Biochemist: The target is a recombinase family protein from an unclassified Streptomyces, possibly just one domain of it.

Target sequence: MQMRDECGQLELKPLLYGYMRVLSQMSEEEVRGVHARMEAYAQREGYVLASVFHEYAPETQWAFTELVDVVKRSAAHRVVVPALRDLGLSVPLQNALIVHLECVGGAHVVGLDEL

Starting binder sequence: NFDKFIKYLKEFYKLVDLAKKGELSKEEIKKEIKKLKEIFSEFSSKASVNEEDGSESESEEKQIYSAFFLIFFDLEAEFIKLLIKAQ

The predicted pose of the binder on its target:
Amino acid sequence: MQMRDECGQLELKPLLYGYMRVLSQMSEEEVRGVHARMEAYAQREGYVLASVFHEYAPETQWAFTELVDVVKRSAAHRVVVPALRDLGLSVPLQNALIVHLECVGGAHVVGLDEL
Amino acid sequence: NFDKFIKYLKEFYKLVDLAKKGELSKEEIKKEIKKLKEIFSEFSSKASVNEEDGSESESEEKQIYSAFFLIFFDLEAEFIKLLIKAQ
């Protein structure tokens, strides 16, 4: 009888992490909007959005450092950002951080603005 | 300068992958750690010099050095872990 497993076997969805810069001009509504877009991406692609890391200063990578550590420990394979600019102001910097997360963290980076 | 930075990083990432596959000897890993430290020392000394010449990329430059520091420590930690496992 298939009804016994309406909940089915526990299906382990892969973890997704988000990363975004939160600059002083962003309202709480704008931040929640970005989070909602990340959640929609997770649902569409079959991920569980486990957490979103926020980088509050334009010059730092403190939250990114924590993201790399968490991705390594959780074995997550995907990270989503609103735009690649959230990683850094220049394309070379963006590329360096993407490659670092892939090689050290084992996760691929997707920009929502590229979808 | 950025091109050299990216080129060095790509090379180190390839070596991390080879080391994870067991395709680097313990001596090769030690050599890469030493090279990584030398490159970091070179870039760190440039970061401490007053280099305000030209571009208005000072915020970007600070981001680049901040990212370089982050990447260096993570790479060094990876190579050290792989060195220990190789024993």

Structural biologist: All structures and binding outcomes here are predictions from modeled complexes, not measurements.

Biochemist: What is expected from changing the binder's isoleucine 6 to tyrosine, tyrosine 13 to leucine and leucine 70 to glutamate?

Structural biologist: Binding is likely much impaired, and the model cannot place the binder reliably. In the parent sequence, Ile6 touches target Ala96, Tyr13 meets target Val99, His100 and Cys103, and Leu70 rests against target Gln61, Phe64 and Thr65. A charge at that last, largely nonpolar contact may be costly, but the three effects cannot be separated.

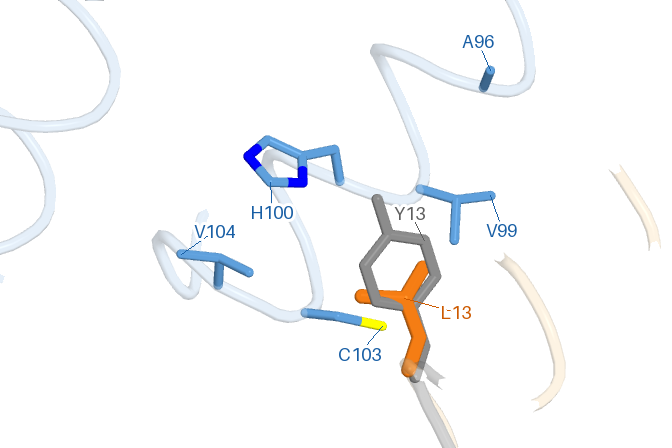
Tyrosine 13 to leucine, overlaid on the parent pose near target Val99, His100 and Cys103, with the old side chain gray, the new one orange and target residues blue. In every panel, a dashed line is a polar contact in that particular model; the discussion ignores those that don't recur across predictions.

Biochemist: What affinity change is expected for phenylalanine 2 to asparagine, glutamate 60 to isoleucine and lysine 81 to leucine?

Structural biologist: A large predicted decrease, with no dependable binding arrangement. Leucine removes a positive charge near target Lys72, which might help. However, the variant also gives up the ring that touches target Pro92 and the glutamate that hydrogen-bonds to target Ser90. Either loss could matter.

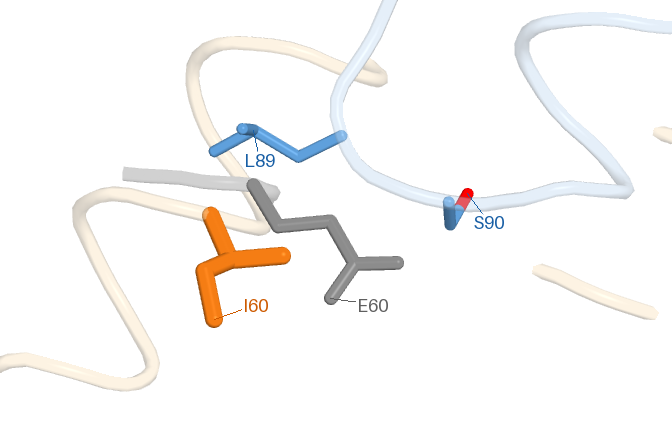
Glutamate 60 to isoleucine, beside target Leu89 and Ser90.

Biochemist: Up, down or flat for tyrosine 13 to phenylalanine, lysine 14 to glycine and serine 66 to asparagine?

Structural biologist: Down, in the prediction. Phe13 contacts target Cys103 and Val104 but lacks the tyrosine's hydrogen bond to target His100, and Asn66 loses the serine's bond to target Gln61. Position 14 has no steady contact either way, though glycine may loosen the binder's first helix. Contacts also shift elsewhere, so no single cause stands out.

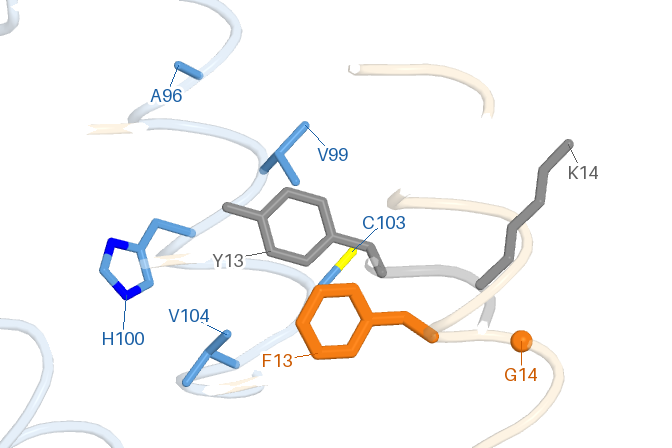
Tyrosine 13 to phenylalanine and lysine 14 to glycine, with target Val99, His100, Cys103 and Val104.

Biochemist: What consequence do lysine 10 to methionine, tyrosine 13 to phenylalanine and serine 59 to leucine have?

Structural biologist: Predicted binding becomes stronger, and this variant becomes the parent sequence. Met10 lies against target Ala96 and Val99, where lysine made no lasting contact. Leu59, in the third helix, covers target Pro58, Glu59 and Leu89, whereas serine only grazed the last two. Phe13 keeps the tyrosine's packing without its hydrogen bond. Added nonpolar contact plausibly outweighs that loss and a few others, though the credit belongs to the set.

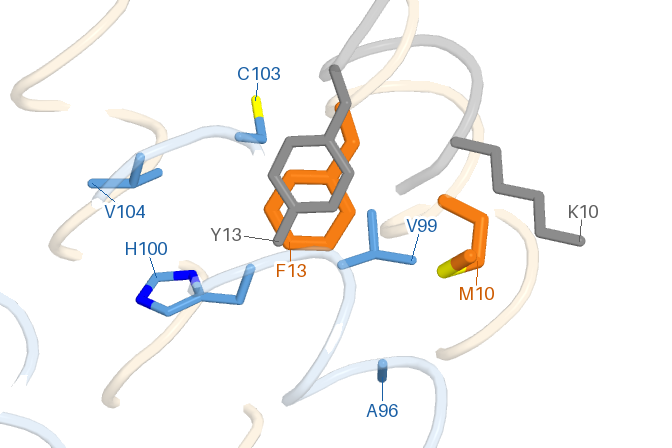
Tyrosine 13 to phenylalanine and lysine 10 to methionine, along target Ala96, Val99, His100 and Cys103.

Biochemist: Is leucine 59 to isoleucine a stronger binder, a weaker binder or no change?

Structural biologist: No real change is predicted, so leucine stays. Both isomers touch target Pro58, Glu59 and Leu89, suggesting that this spot cares little where the side chain branches.

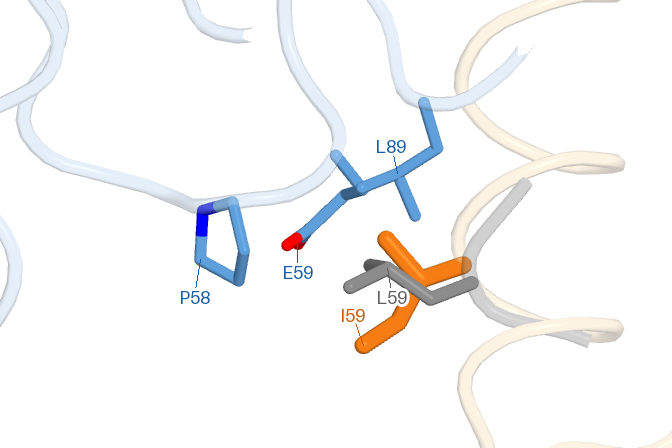
Leucine 59 to isoleucine, beside target Pro58, Glu59 and Leu89.

Biochemist: Do valine 16 to isoleucine, leucine 70 to arginine and aspartate 74 to threonine improve or worsen binding?

Structural biologist: They are predicted to worsen it greatly, leaving the binder's placement uncertain. The substitution at 16, beside target Cys103, is conservative. Arginine, though, brings a charge to where leucine meets target Phe64 and Thr65, and threonine removes the carboxylate that hydrogen-bonds to target His100. Those two are the likelier suspects.

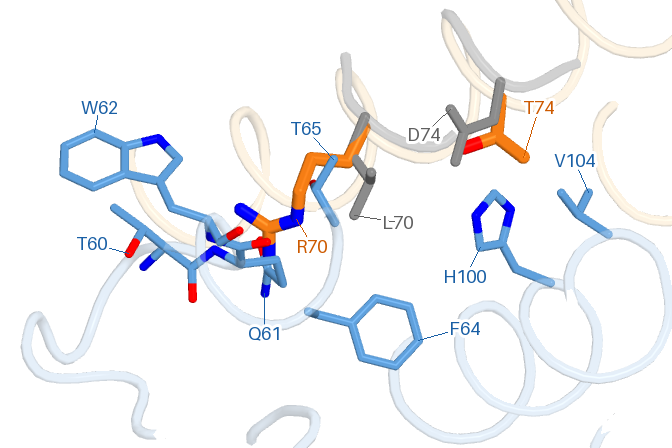
Leucine 70 to arginine and aspartate 74 to threonine, overlaid on the parent pose near target Phe64, Thr65 and His100.

Biochemist: How should alanine 67 to phenylalanine compare with the parent sequence?

Structural biologist: It is likely far weaker. The backbone hydrogen bond to target Gln61 survives, and the ring adds contacts with target Leu93, Ala96 and Leu97, while binder Glu60 stops packing against target Ser90. The contacts alone do not explain so large a drop. Perhaps the ring is too bulky for the helix to sit comfortably.

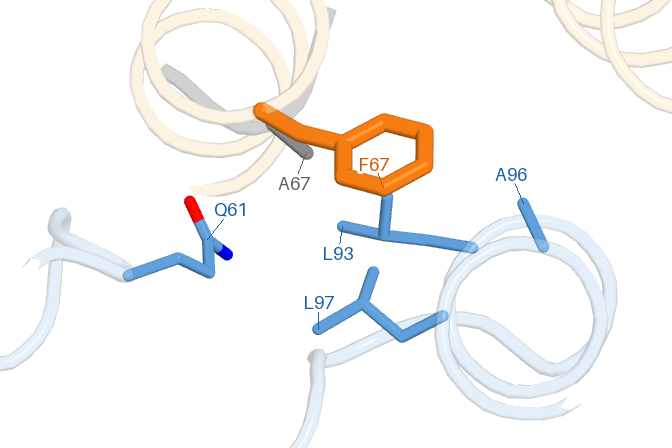
Alanine 67 to phenylalanine, among target Gln61, Leu93, Ala96 and Leu97.

Biochemist: What happens to the expected affinity with isoleucine 71 to serine?

Structural biologist: It falls steeply, and no convincing complex emerges. Ile71 sits against target Ala96 and His100. Small, polar serine probably leaves a gap there, and since this is the only substitution, the isoleucine looks essential.

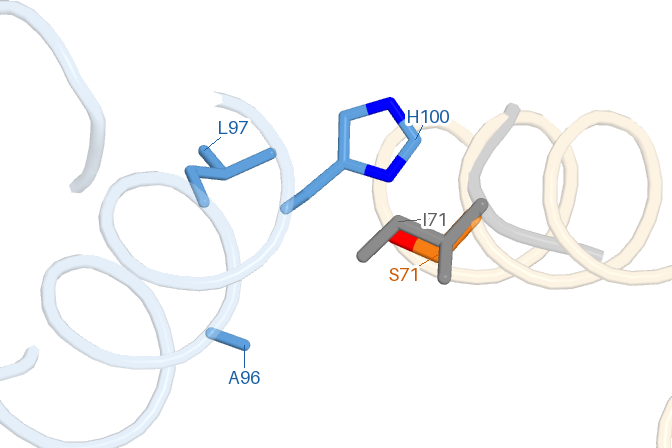
Isoleucine 71 to serine, overlaid on the parent pose near target Ala96, Leu97 and His100.

Biochemist: Does glutamine 63 to serine send binding up, send it down or leave it flat?

Structural biologist: Far down, by prediction, with no trustworthy docking. Gln63 hydrogen-bonds to the backbone of target Pro58 and Leu89, linking two loops. Serine can form hydrogen bonds too, but is presumably too short to span them.

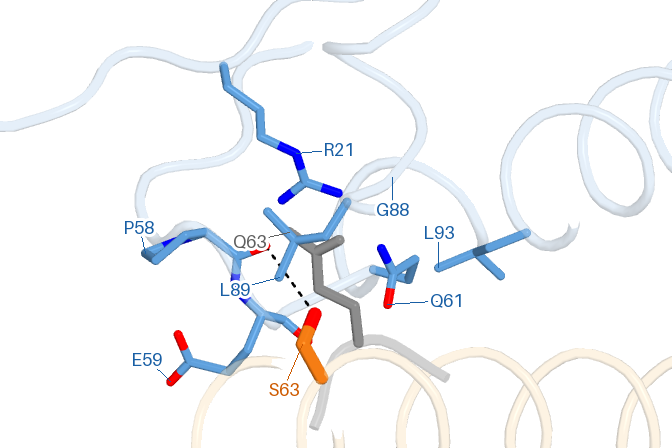
Glutamine 63 to serine, with target Pro58, Glu59 and Leu89.

Biochemist: What does isoleucine 6 to methionine do to binding?

Structural biologist: Modeled binding becomes stronger, and the parent sequence now takes Met6. Isoleucine only brushes target Pro92 and Ala96, while methionine settles against both. Its longer, flexible side chain seems to close the distance to this nonpolar patch.

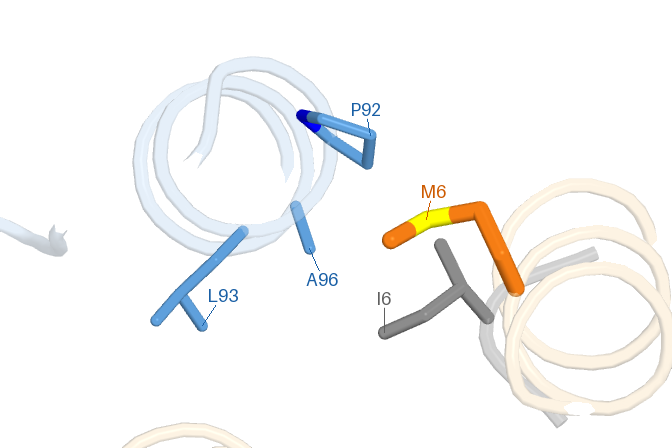
Isoleucine 6 to methionine, beside target Pro92, Leu93 and Ala96.

Biochemist: Stronger, weaker or unchanged with lysine 20 to tyrosine, serine 57 to phenylalanine and leucine 70 to tyrosine?

Structural biologist: A much weaker binder is expected, with no well-defined position on the target. The lysine that hydrogen-bonds to the backbone of target Cys103 is gone, and tyrosine may crowd target Phe64, Thr65 and His100, where Leu70 fits. Ser57 has no regular contact to lose. The blame cannot be assigned to one substitution.

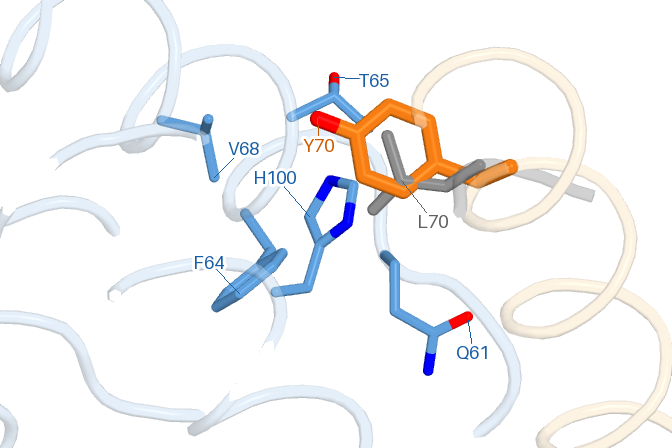
Leucine 70 to tyrosine, near target Phe64, Thr65 and His100.

Biochemist: Can you tell me whether aspartate 74 to proline helps or hurts?

Structural biologist: It hurts badly in the model, which finds no reliable fit. Asp74 both touches and hydrogen-bonds to target His100. Proline cannot make that side-chain bond and tends to kink helices, so the damage could come from lost contact, distorted shape or both.

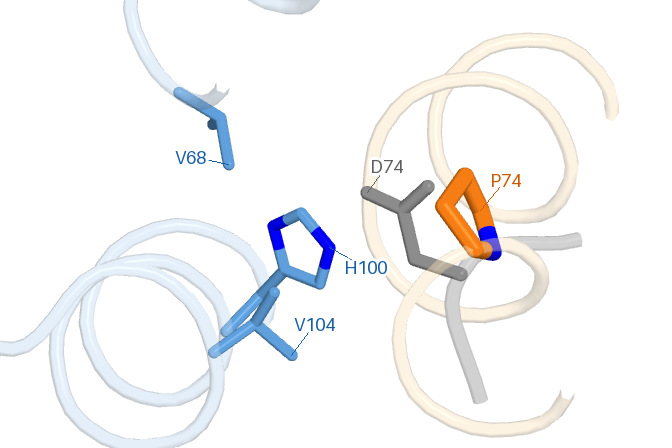
Aspartate 74 to proline, overlaid on the parent pose near target Val68, His100 and Val104.

Biochemist: What is the expected outcome of glutamate 78 to aspartate?

Structural biologist: Binding is likely much poorer than for the parent sequence. The salt bridge to target Lys72 remains, but the shorter side chain no longer touches target Val104. Binder Ile64 also loses contact with target Leu93, and binder Ala67 its packing against target Gln61. Length apparently matters as well as charge.

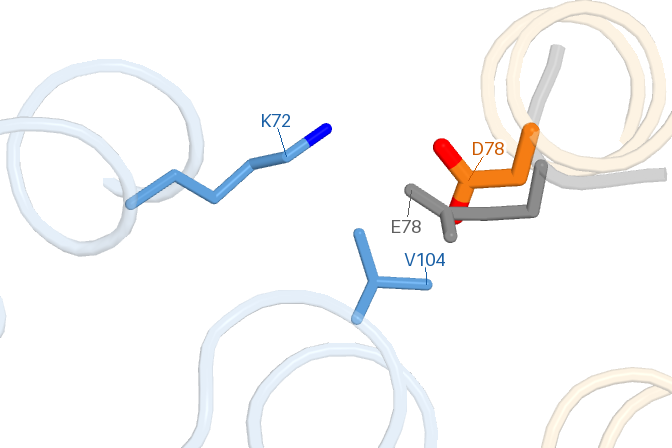
Glutamate 78 to aspartate, with target Lys72 and Val104.

Biochemist: What affinity change should follow from alanine 67 to arginine?

Structural biologist: A large computed decrease, and the binding geometry becomes uncertain. Ala67 nestles against target Gln61 and Leu97. A long, charged side chain probably cannot fit there, which agrees with the size limit that phenylalanine suggests.

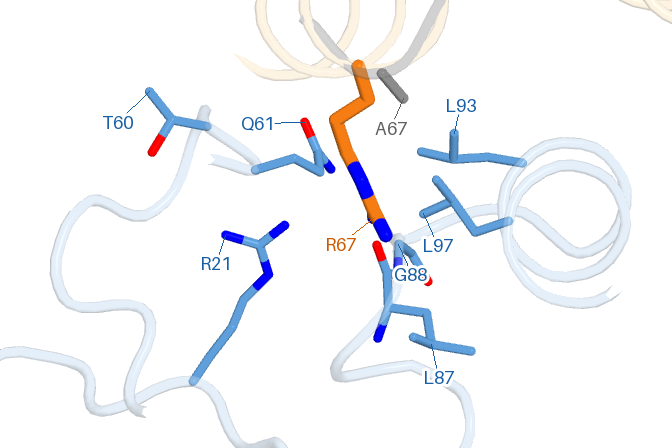
Alanine 67 to arginine, overlaid on the parent pose near target Arg21, Gln61 and Leu97.

Biochemist: Up, down or flat with methionine 10 to phenylalanine, glutamine 63 to valine and alanine 67 to leucine?

Structural biologist: Sharply down, according to the model, which settles on no clear complex. Valine cannot make glutamine's hydrogen bonds to the target's loops, and leucine again enlarges position 67. Either could suffice, so we learn little about a ring replacing Met10 against target Ala96 and Val99.

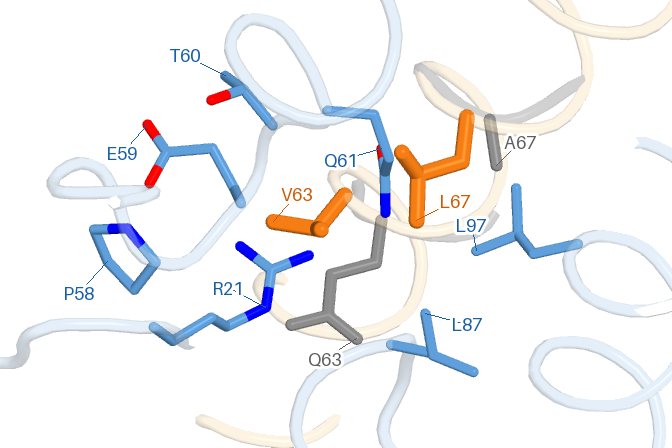
Glutamine 63 to valine and alanine 67 to leucine, overlaid on the parent pose near target Pro58, Gln61 and Leu97.

Biochemist: What consequence does methionine 6 to phenylalanine have?

Structural biologist: Binding is predicted to strengthen, and Phe6 joins the parent sequence. The ring keeps the contacts with target Pro92 and Ala96 and adds target Leu93, probably covering the patch more fully. The earlier variant with tyrosine here carries two other substitutions, so it does not show that rings are unwelcome.

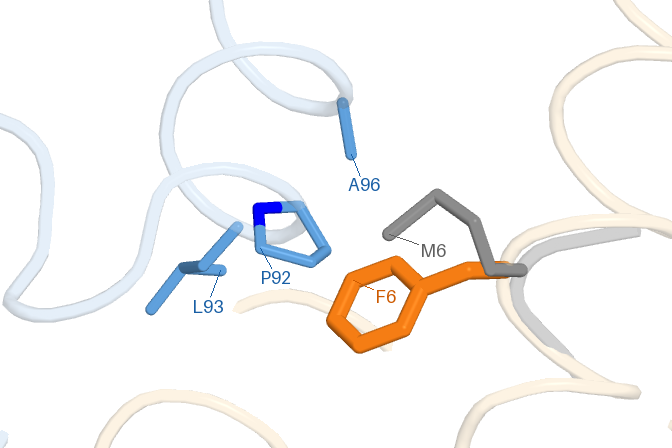
Methionine 6 to phenylalanine, beside target Pro92, Leu93 and Ala96.

Biochemist: How would you class phenylalanine 13 to tyrosine, aspartate 17 to asparagine and alanine 67 to glutamate: stronger, weaker or no change?

Structural biologist: Much weaker, as predicted. Tyr13 regains its hydrogen bond to target His100, and Asn17, like aspartate, only skims target Cys103. Glu67 forms a salt bridge with target Arg21, but binder Leu59 loses target Pro58 and Leu89, and binder Met10 loses target Asn95. Given the other variants at 67, crowding there plausibly outweighs the new polar bonds.

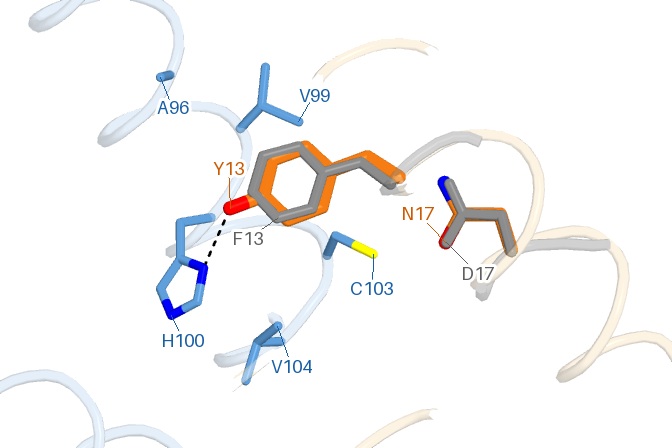
Phenylalanine 13 to tyrosine and aspartate 17 to asparagine, near target Val99, His100 and Cys103.

Biochemist: Does isoleucine 71 to glutamate improve or worsen binding?

Structural biologist: It worsens predicted binding severely, and no credible placement is found. Glutamate would put a charge where isoleucine packs against target Ala96 and His100. Together with the serine result, this suggests the site needs nonpolar bulk.

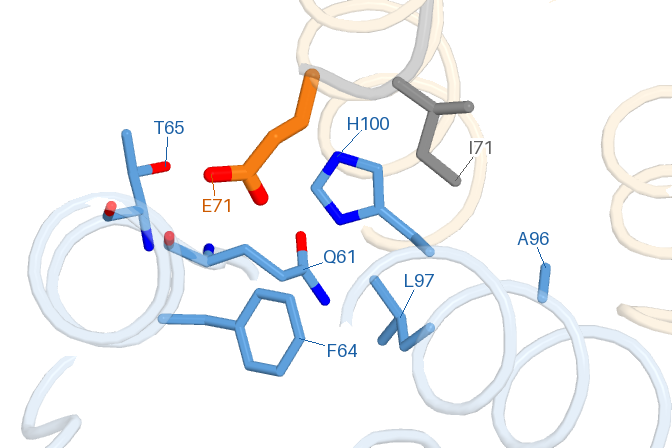
Isoleucine 71 to glutamate, overlaid on the parent pose near target Ala96, Leu97 and His100.

Biochemist: Which design is best overall?

Structural biologist: The one that carries Phe6, Met10, Phe13 and Leu59. It is predicted to bind far better than the starting binder, with a confidently modeled interface.

Final binder sequence: NFDKFFKYLMEFFKLVDLAKKGELSKEEIKKEIKKLKEIFSEFSSKASVNEEDGSESELEEKQIYSAFFLIFFDLEAEFIKLLIKAQ

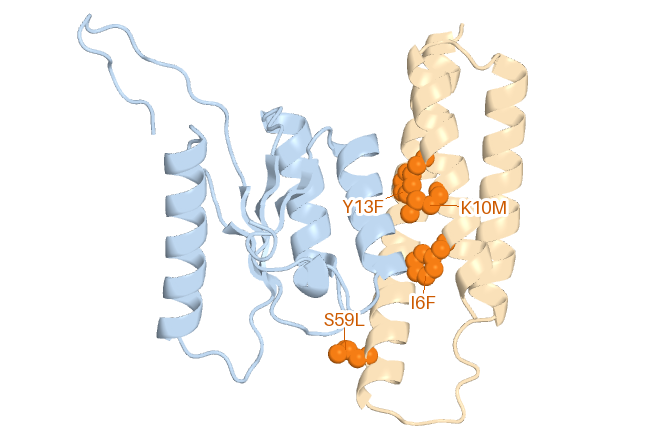
The whole final complex, with the target pale blue, the binder pale orange and the side chains that differ from the start as orange spheres.

Biochemist: What does this target want from a binder?

Structural biologist: The predictions favor nonpolar side chains along the binder's first helix: Phe6, Met10 and Phe13 cover the target from Pro92 to Cys103, with the clearest evidence at position 6. On the third helix, leucine or isoleucine suits position 59, and Ile71 supplies nonpolar bulk against target Ala96 and His100. Leu70 also seems worth keeping, though it is only ever replaced alongside other residues.

The favored polar residues have the right reach: binder Gln63 for the backbone of target Pro58 and Leu89, binder Asp74 for target His100, and binder Glu78 for target Lys72 and Val104. The predictions argue against shortening 63 or 78, making 71 polar, or putting proline at 74. They also favor keeping alanine at 67, where every larger residue tried comes with much weaker modeled binding, even when it makes new contacts.